# Fitting a helical minibinder to a yam lipid-transfer protein

A surface that mixes small polar groups, hydrocarbon and charge poses a problem for any binder. Covering the nonpolar parts is favorable, but each polar group stripped of water needs a new partner. The target here, a non-specific lipid-transfer protein from Dioscorea cayennensis subsp. rotundata, presents such a surface: a largely helical site where threonine and asparagine lie among alanine, leucine, phenylalanine and charged residues.

Target sequence: MKTNIVTTKTTICTLLLLLLFSTSLHLSSAAATVTCNTITTEAAPCLGFITGKVPRPPAACCTGLKQIVKSGTTVTARRAICQCMKNAIKEFPGVKEKFLSQLPKACHVSVSFPISSHTNCNKVH

The starting design is a 64-residue minibinder with three helices: SNEKEKEFKRMLETAQKEFKEFKRIFGDKEAERETRREILQYKREEFGLDEEGMDQLFFVLKAA

Here is the predicted structure of the unmutated complex.
């Protein structure tokens, strides 16, 4: 009796893990995924420039911005990136819109939407 | 050097992941603020962070 209960739980747990693993693989391959935590970590080195404390974006800032743009593979991903950046900019005092607007050119990065606290992310294509 | 920048970025990623997990478990706004403050103090001392490093750490924790 005890052996059947333990064996049943182990089998169910293994099957659930296999199903979750298979489902995750299919969902991951079908969706462009963007997390705000990744976006903000990649953008953090830009703070000195966008607050006006340093005259140029550091190399780490421009590398992070390139990775952010690269992750924007779908309209949904680009809108998510837009919203993450907009929210992060609004939450951090001292960011200047004039330095935000200069950032793509300063890093030689093409972006599909303005980097601003005012961008309408629903209109990003 | 580039190695110091890589170590700093790893510290940011780790702190953000730890704080996100803490928020998932405990969910209270006052506990969230106190925990963020504690992480800032701990990482400042552990990594000898200057004002720029502290600003970046605060940014990623605020956005987590």
């Amino acid at each position: 009796m005890k052996t059947n209960i333990v064996t049943t739980k182990t089998t169910i747990c293994t099957l659930l893990l296999l199903l979750l693993f298979s489902t995750s693989l299919h969902l991951s391959s079908a969706a462009a995924t963007v997390t705000c935590n990744t976006i903000t970590t990649e953008a953090a080195p830009c703070l000195g420039f966008i607050t006006g404390k340093v005259p140029r974006p550091p190399a780490a800032c421009c590398t992070g911005l390139k990775q952010i743009v690269k992750s924007g593979t779908t309209v949904t991903a680009r809108r998510a990136i837009c919203q993450c950046m907009k929210n992060a900019i609004k939450e951090f005092p001292g960011v200047k819109e004039k330095f935000l607007s200069q950032l793509p050119k300063a890093c030689h990065v093409s972006v599909s939407f303005p980097i601003s606290s005012h961008t309408n992310c629903n209109k990003v294509h | 050097s580039n190695e110091k920048e890589k170590e700093f970025k790893r510290m940011l990623e780790t702190a953000q992941k730890e704080f996100k997990e803490f928020k998932r478990i405990f969910g209270d706004k006052e506990a969230e603020r106190e925990t963020r403050r504690e992480i800032l103090q701990y990482k400042r001392e552990e990594f000898g962070l200057d004002e720029e490093g502290m600003d970046q750490l605060f940014f990623v924790l605020k956005a987590a």

All structures and binding changes described here are computational predictions, not experimental observations. Each trial mutates the current lead, which is the starting design until a variant replaces it.

## Trial 1: glutamine 16 to leucine

Gln16, in the binder's first helix, rests against target Asn37 and forms a hydrogen bond with target Thr40. With leucine in its place, computed binding goes down, and the mutation is dropped. No reliable pose emerges, but leucine's side chain cannot form hydrogen bonds, so the missing amide is a likely cause.

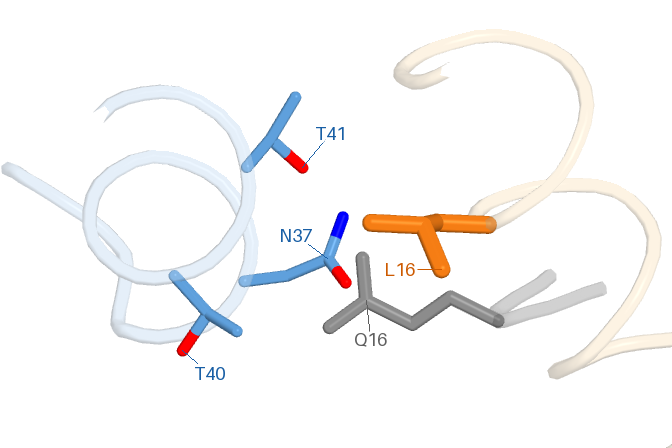
Glutamine 16 to leucine, with the old side chain in gray, the new one in orange, and target Asn37, Thr40 and Thr41 in blue. Here and below, any dashes link polar atoms that lie close in one sampled model; the text counts only contacts that most of the models share.

## Trial 2: lysine 20 to histidine

One turn along the same helix, binder Lys20 only grazes target Asn37. The histidine variant is inferior by the score and is set aside. Its placement on the target is uncertain. Histidine is shorter and usually uncharged, but so faint a contact offers little explanation.

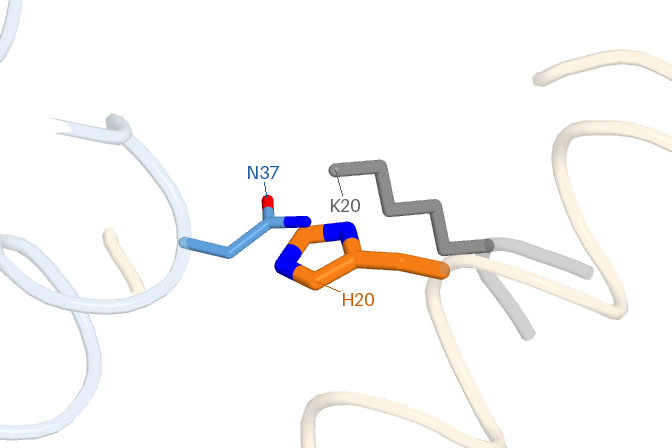
Lysine 20 to histidine, overlaid on the earlier pose beside target Asn37.

## Trial 3: phenylalanine 59 to leucine

From the binder's third helix, Phe59 lies across target Thr40, Ala44, Leu47, Ala88 and Phe92. Leucine is predicted to weaken binding, so phenylalanine stays. The model finds no dependable arrangement for the variant. A smaller, branched side chain probably covers this broad, mostly nonpolar patch less completely than the ring does.

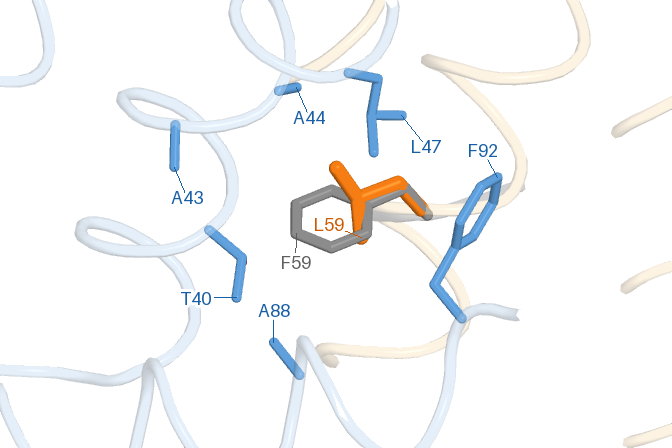
Phenylalanine 59 to leucine, overlaid on the earlier pose among target Thr40, Ala43, Ala44, Leu47, Ala88 and Phe92.

## Trial 4: phenylalanine 19 to methionine

Binder Phe19, in the first helix, has no consistent partner on the target. Methionine leaves computed binding about the same, and the current lead stands. The variant's pose is uncertain, though exchanging one large hydrophobic residue for another away from the interface plausibly matters little.

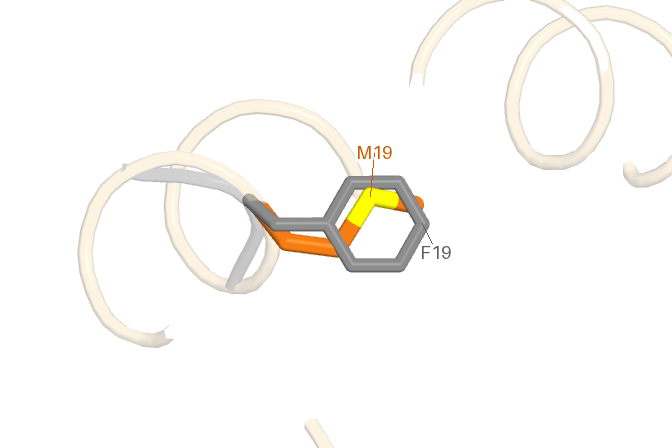
Phenylalanine 19 to methionine, overlaid on the earlier pose, with no target residue close enough to show.

## Trial 5: glutamate 13 to serine

Glu13, in the binder's first helix, leans against target Thr41. Serine brings a large predicted gain, and this variant becomes the current lead.

The binder shifts on the target, and Ser13 hydrogen-bonds to target Asn37, with both backbone and side-chain atoms involved. Elsewhere, binder Lys17 now meets target Asn37, and binder Val60 meets target Thr40. Glutamate is costly to dehydrate without a countercharge, so a small, neutral hydroxyl may let the helix settle more comfortably against these polar residues. The benefit probably includes the contacts gained through that movement.

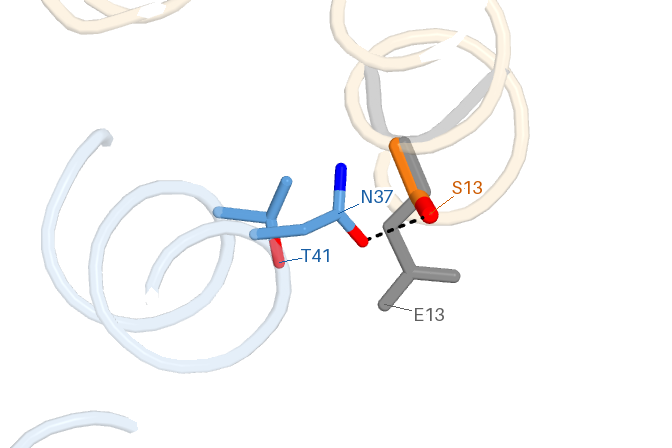
Glutamate 13 to serine near target Asn37 and Thr41, with the old binder overlaid on the new pose.

## Trial 6: lysine 9 to arginine

Binder Lys9, in the first helix, lies against target Glu42 and forms a salt bridge with it. The arginine variant is less likely to bind, by the model, and lysine is retained. Arginine keeps the salt bridge, but the packing against Glu42 disappears and the pose shifts. This suggests that the shape of the cation matters along with its charge.

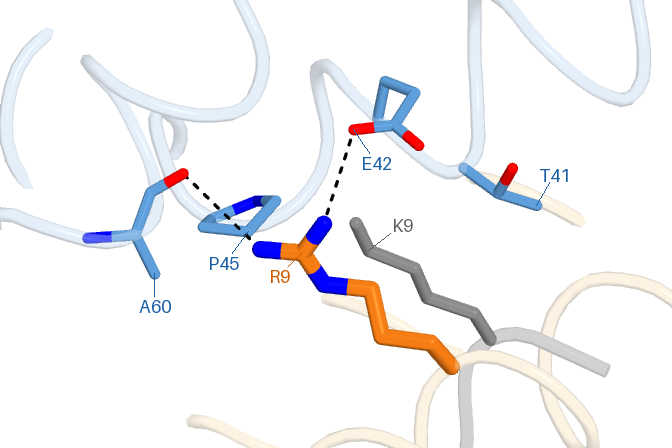
Lysine 9 to arginine, with target Thr41, Glu42, Pro45 and Ala60.

## Trial 7: phenylalanine 26 to histidine

Late in the binder's first helix, Phe26 contacts Cys13 in the target's hydrophobic N-terminal stretch. Histidine causes a large predicted loss and is discarded. No trustworthy pose remains. The more polar ring may suit this contact poorly, or it may disturb the binder's own packing.

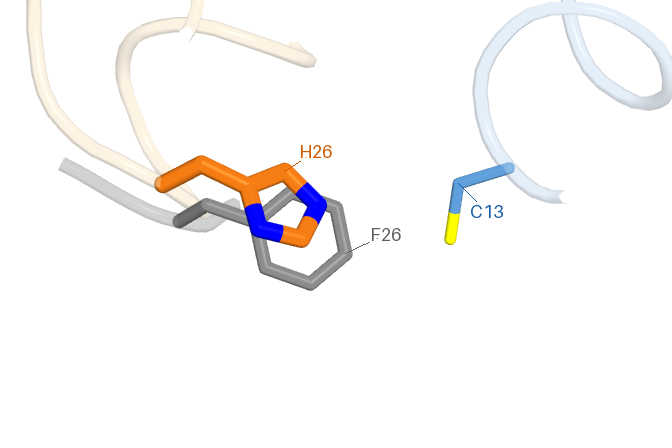
Phenylalanine 26 to histidine, overlaid on the earlier pose beside target Cys13.

## Trial 8: glutamate 5 to aspartate

Near the start of the first helix, binder Glu5 brushes target Ala60. When it is shortened to aspartate, computed binding goes down sharply, and the current lead is unchanged. The model cannot place the variant with confidence. The charge is preserved and the original contact is marginal, so the size of the loss is unexplained.

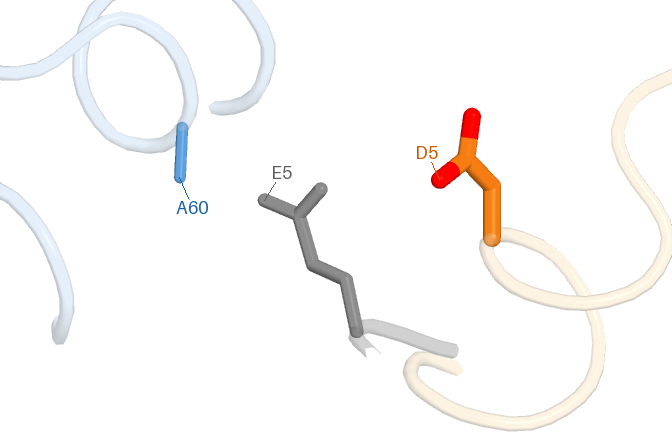
Glutamate 5 to aspartate, overlaid on the earlier pose near target Ala60.

## Trial 9: glutamate 5 to leucine

The same binder residue, at the fringe of target Ala60, now trades its charge for hydrocarbon. This variant is far inferior by the score and is not kept. Its pose is also unresolved. Since neither a shorter acid nor a nonpolar residue substitutes, glutamate may have a role within the binder's helix, though the contacts do not establish one.

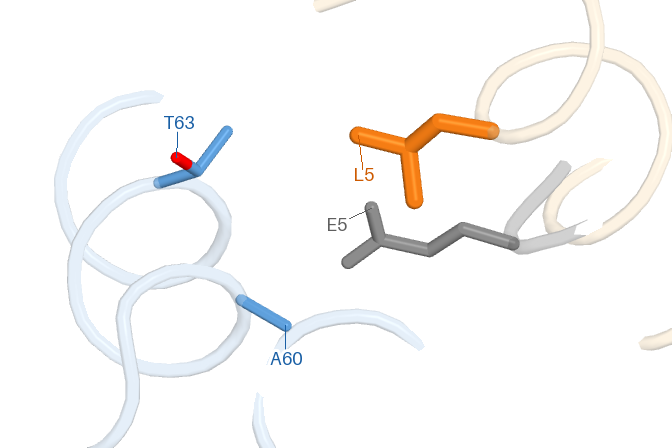
Glutamate 5 to leucine, overlaid on the earlier pose near target Ala60 and Thr63.

## Trial 10: glutamate 38 to aspartate

In the binder's second helix, Glu38 makes glancing contact with target Thr10 and Thr14. Aspartate is predicted to weaken binding greatly, so glutamate remains. There is no reliable complex to inspect. Aspartate's lower helix propensity could contribute, but the contacts themselves explain little.

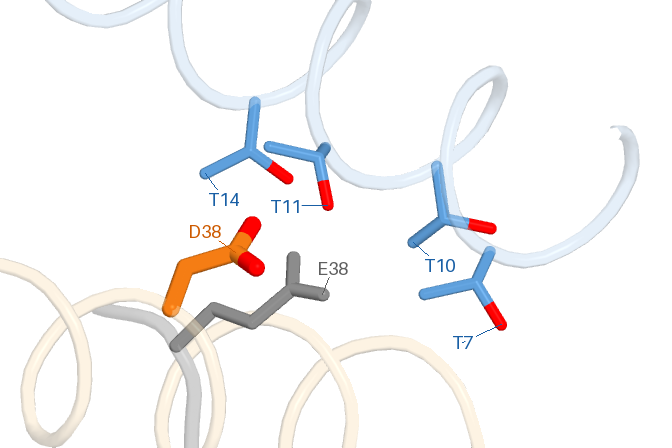
Glutamate 38 to aspartate, overlaid on the earlier pose near target Thr7, Thr10, Thr11 and Thr14.

## Trial 11: phenylalanine 58 to leucine

Binder Phe58, in the third helix, sits against Phe92 in a target loop. With leucine here, computed binding goes up substantially. The mutation joins Ser13 in the current lead.

Leu58 touches the same Phe92, so no new partner accounts for the gain. The contact evidently does not require an aromatic pair, and a more compact hydrophobic group may fit beside the target's ring with less crowding. The same substitution gives a predicted loss at neighboring position 59, where there is a broader surface to cover.

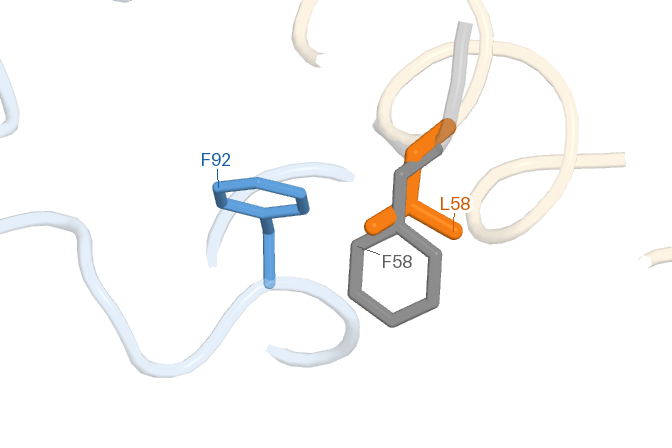
Phenylalanine 58 to leucine, beside target Phe92.

## Trial 12: glutamine 16 to alanine

In the current lead, first-helix Gln16 hydrogen-bonds to target Asn37 and Thr40 while resting against Asn37. Trimming it to alanine produces a large predicted loss, and glutamine stays. The variant has no well-defined pose. Leucine and alanine differ in size but both lack the amide, which points to hydrogen bonding as the likely requirement.

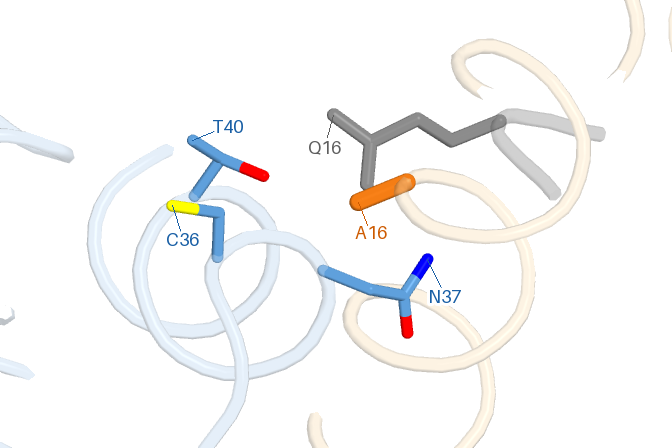
Glutamine 16 to alanine, overlaid on the earlier pose with target Cys36, Asn37 and Thr40.

## Trial 13: arginine 44 to lysine

Arg44, in the binder's second helix, makes no lasting contact with the target. By the model, the lysine variant is much less likely to bind, and it is dropped. Its position on the target is uncertain, and no lost interface contact explains the result.

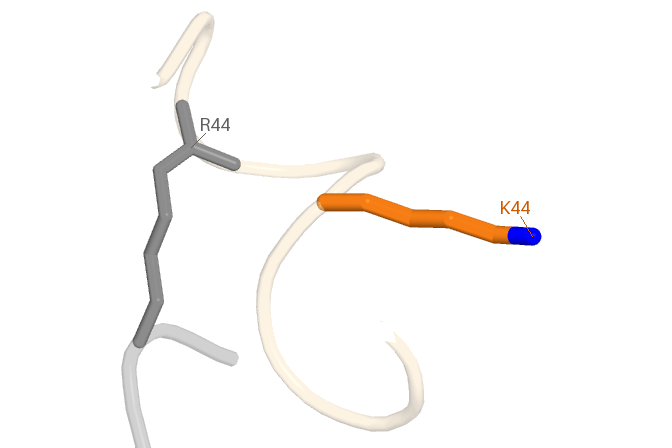
Arginine 44 to lysine, overlaid on the earlier pose, with no target residue near enough to draw.

## Trial 14: alanine 63 to leucine

Near the end of the third helix, binder Ala63 nestles against target Thr40 and Ala88 and makes a backbone hydrogen bond to target Asn87. Leucine sends computed binding steeply down and is not adopted. No convincing pose is found. The added bulk probably holds the helix away from a surface that a methyl group already reaches.

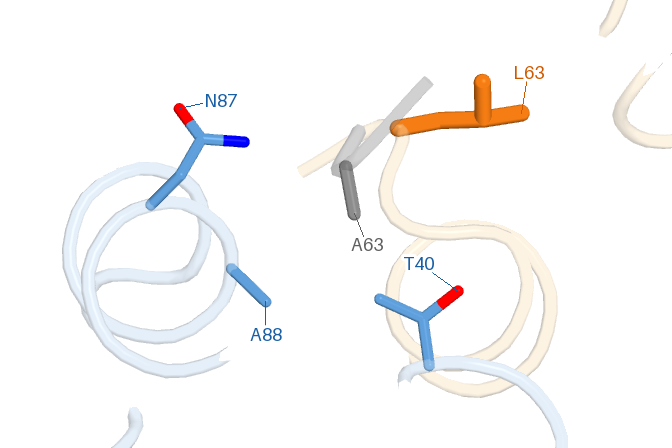
Alanine 63 to leucine, overlaid on the earlier pose with target Thr40, Asn87 and Ala88.

## Trial 15: glutamine 56 to aspartate

Binder Gln56, in the third helix, lies against target Ala44. The predicted loss with aspartate is large, leaving the current lead in place. The new contacts cannot be assigned reliably. A shorter, charged side chain may both give up packing and bring a carboxylate beside nonpolar surface.

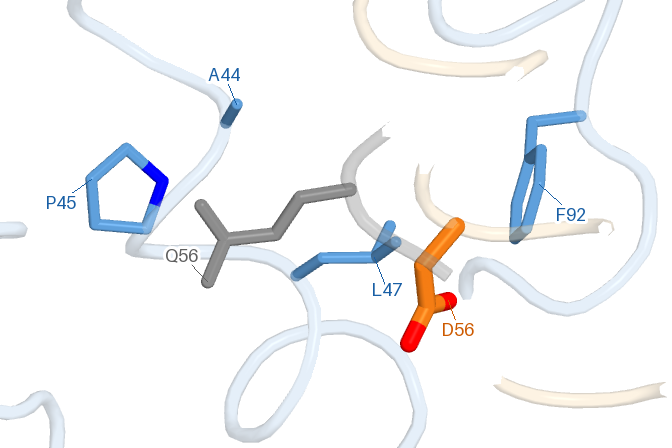
Glutamine 56 to aspartate, overlaid on the earlier pose with target Ala44, Pro45, Leu47 and Phe92.

## Trial 16: glutamate 18 to arginine

This mutation reverses the charge of binder Glu18, a first-helix residue without a stable target contact. It is predicted to weaken binding severely and is discarded. The model settles on no clear pose. Altered electrostatics along a lysine-rich helix are a possible cause, but the interface supplies no direct explanation.

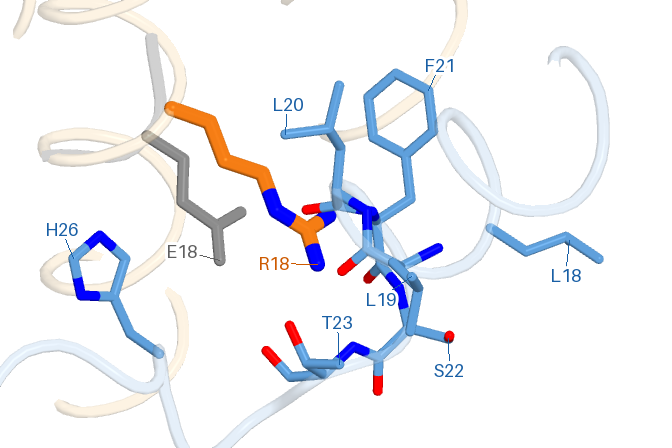
Glutamate 18 to arginine, overlaid on the earlier pose near target Leu18 through Thr23 and His26.

## Trial 17: alanine 63 to glutamine

A long polar side chain replaces the methyl of binder Ala63, where the third helix meets target Thr40, Asn87 and Ala88. By the score, glutamine is far inferior, so alanine remains. The pose is again doubtful. With polar glutamine and nonpolar leucine faring alike, size is the likeliest constraint.

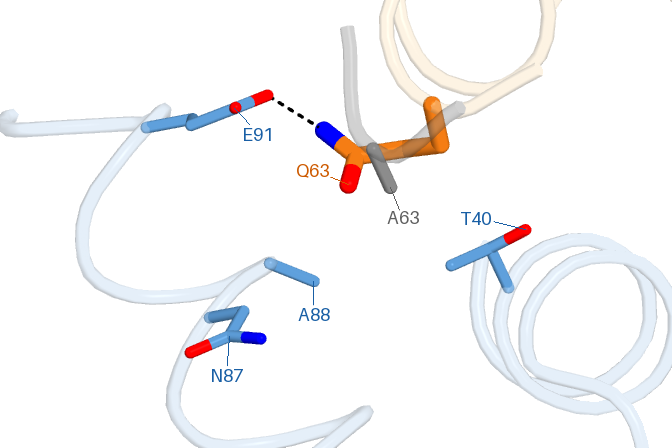
Alanine 63 to glutamine, with target Thr40, Asn87, Ala88 and Glu91.

## Trial 18: glutamate 46 to aspartate

Binder Glu46 belongs to the second helix and does not consistently touch the target. Computed binding goes down markedly with aspartate, and the mutation is set aside. No secure pose results, and the contacts offer no cause. As at binder positions 5 and 38, aspartate may destabilize the helix.

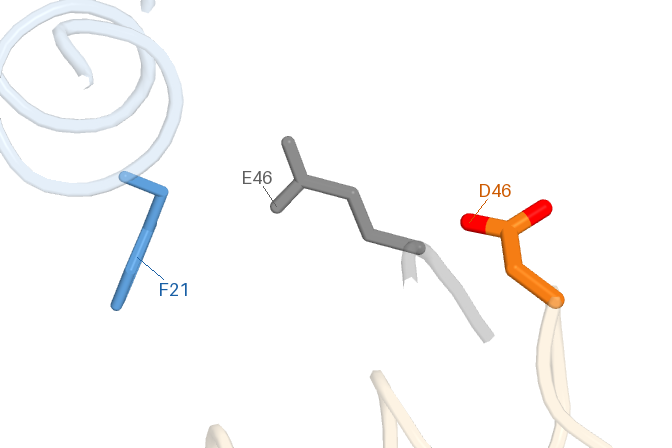
Glutamate 46 to aspartate, overlaid on the earlier pose near target Phe21.

## Trial 19: leucine 12 to phenylalanine

Leu12, in the binder's first helix, lightly touches target Thr41 and Ala44. Phenylalanine makes the design far less likely to bind, by the model, and leucine is kept. The variant's placement is unreliable, but the rigid ring may need more room than the gap between the helices allows.

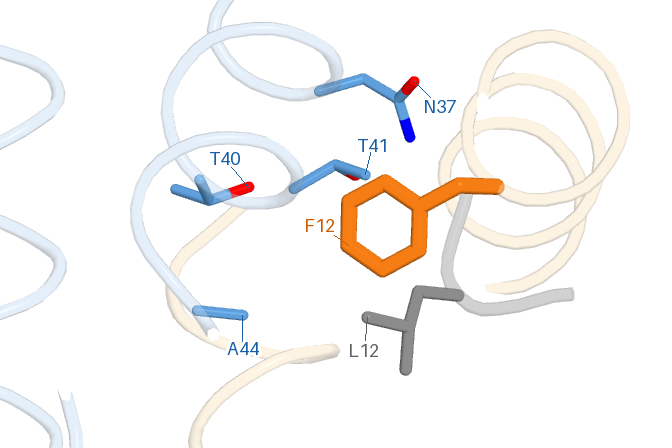
Leucine 12 to phenylalanine, overlaid on the earlier pose with target Asn37, Thr40, Thr41 and Ala44.

## The final design: glutamate 13 to serine and phenylalanine 58 to leucine

The best design carries these two mutations. It is far superior to the starting design by the score, and its interface is predicted with confidence.

Final sequence: SNEKEKEFKRMLSTAQKEFKEFKRIFGDKEAERETRREILQYKREEFGLDEEGMDQLLFVLKAA

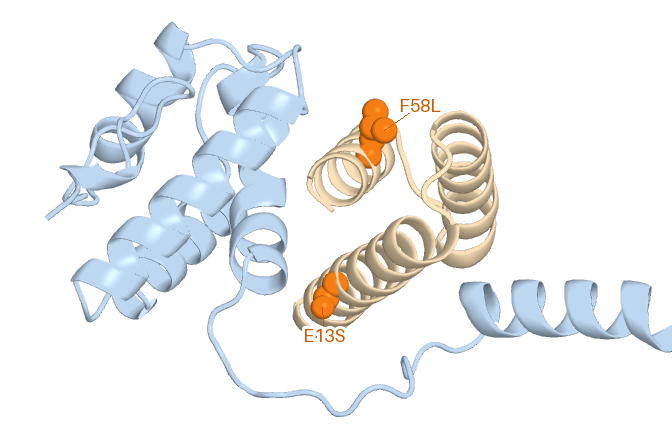
The whole final complex, with the target in pale blue, the binder in pale orange, and the mutated side chains Ser13 and Leu58 as orange spheres.

## What this target wants from a binder

Along the binder's first helix, the predictions favor neutral hydrogen-bonding groups: a small serine at position 13 for target Asn37, and glutamine at 16 for target Asn37 and Thr40. Binder Lys17 adds packing against Asn37. At position 9, lysine is preferred to arginine, and in the final model it pairs with target Glu42 while resting on target Thr41.

Along the third helix, they favor nonpolar side chains sized to the surface: leucine at 58 beside target Phe92, phenylalanine at 59 across the patch around target Ala44, Leu47 and Ala88, and alanine at 63 against target Thr40 and Ala88. Binder Gln56 covers target Ala44. Binder Glu51 and Asp55 form salt bridges with target Lys53, and binder Val60 and Lys62 touch target Thr40 and Glu91 respectively, although no trial tests these last four positions.

The predictions disfavor removing the amide at binder position 16, shrinking the side chain at 59, adding bulk at 12 or 63, and introducing aspartate at any helical position tried. Several residues with little or no target contact also prove sensitive in the model, so a position outside the interface should not be assumed free to change.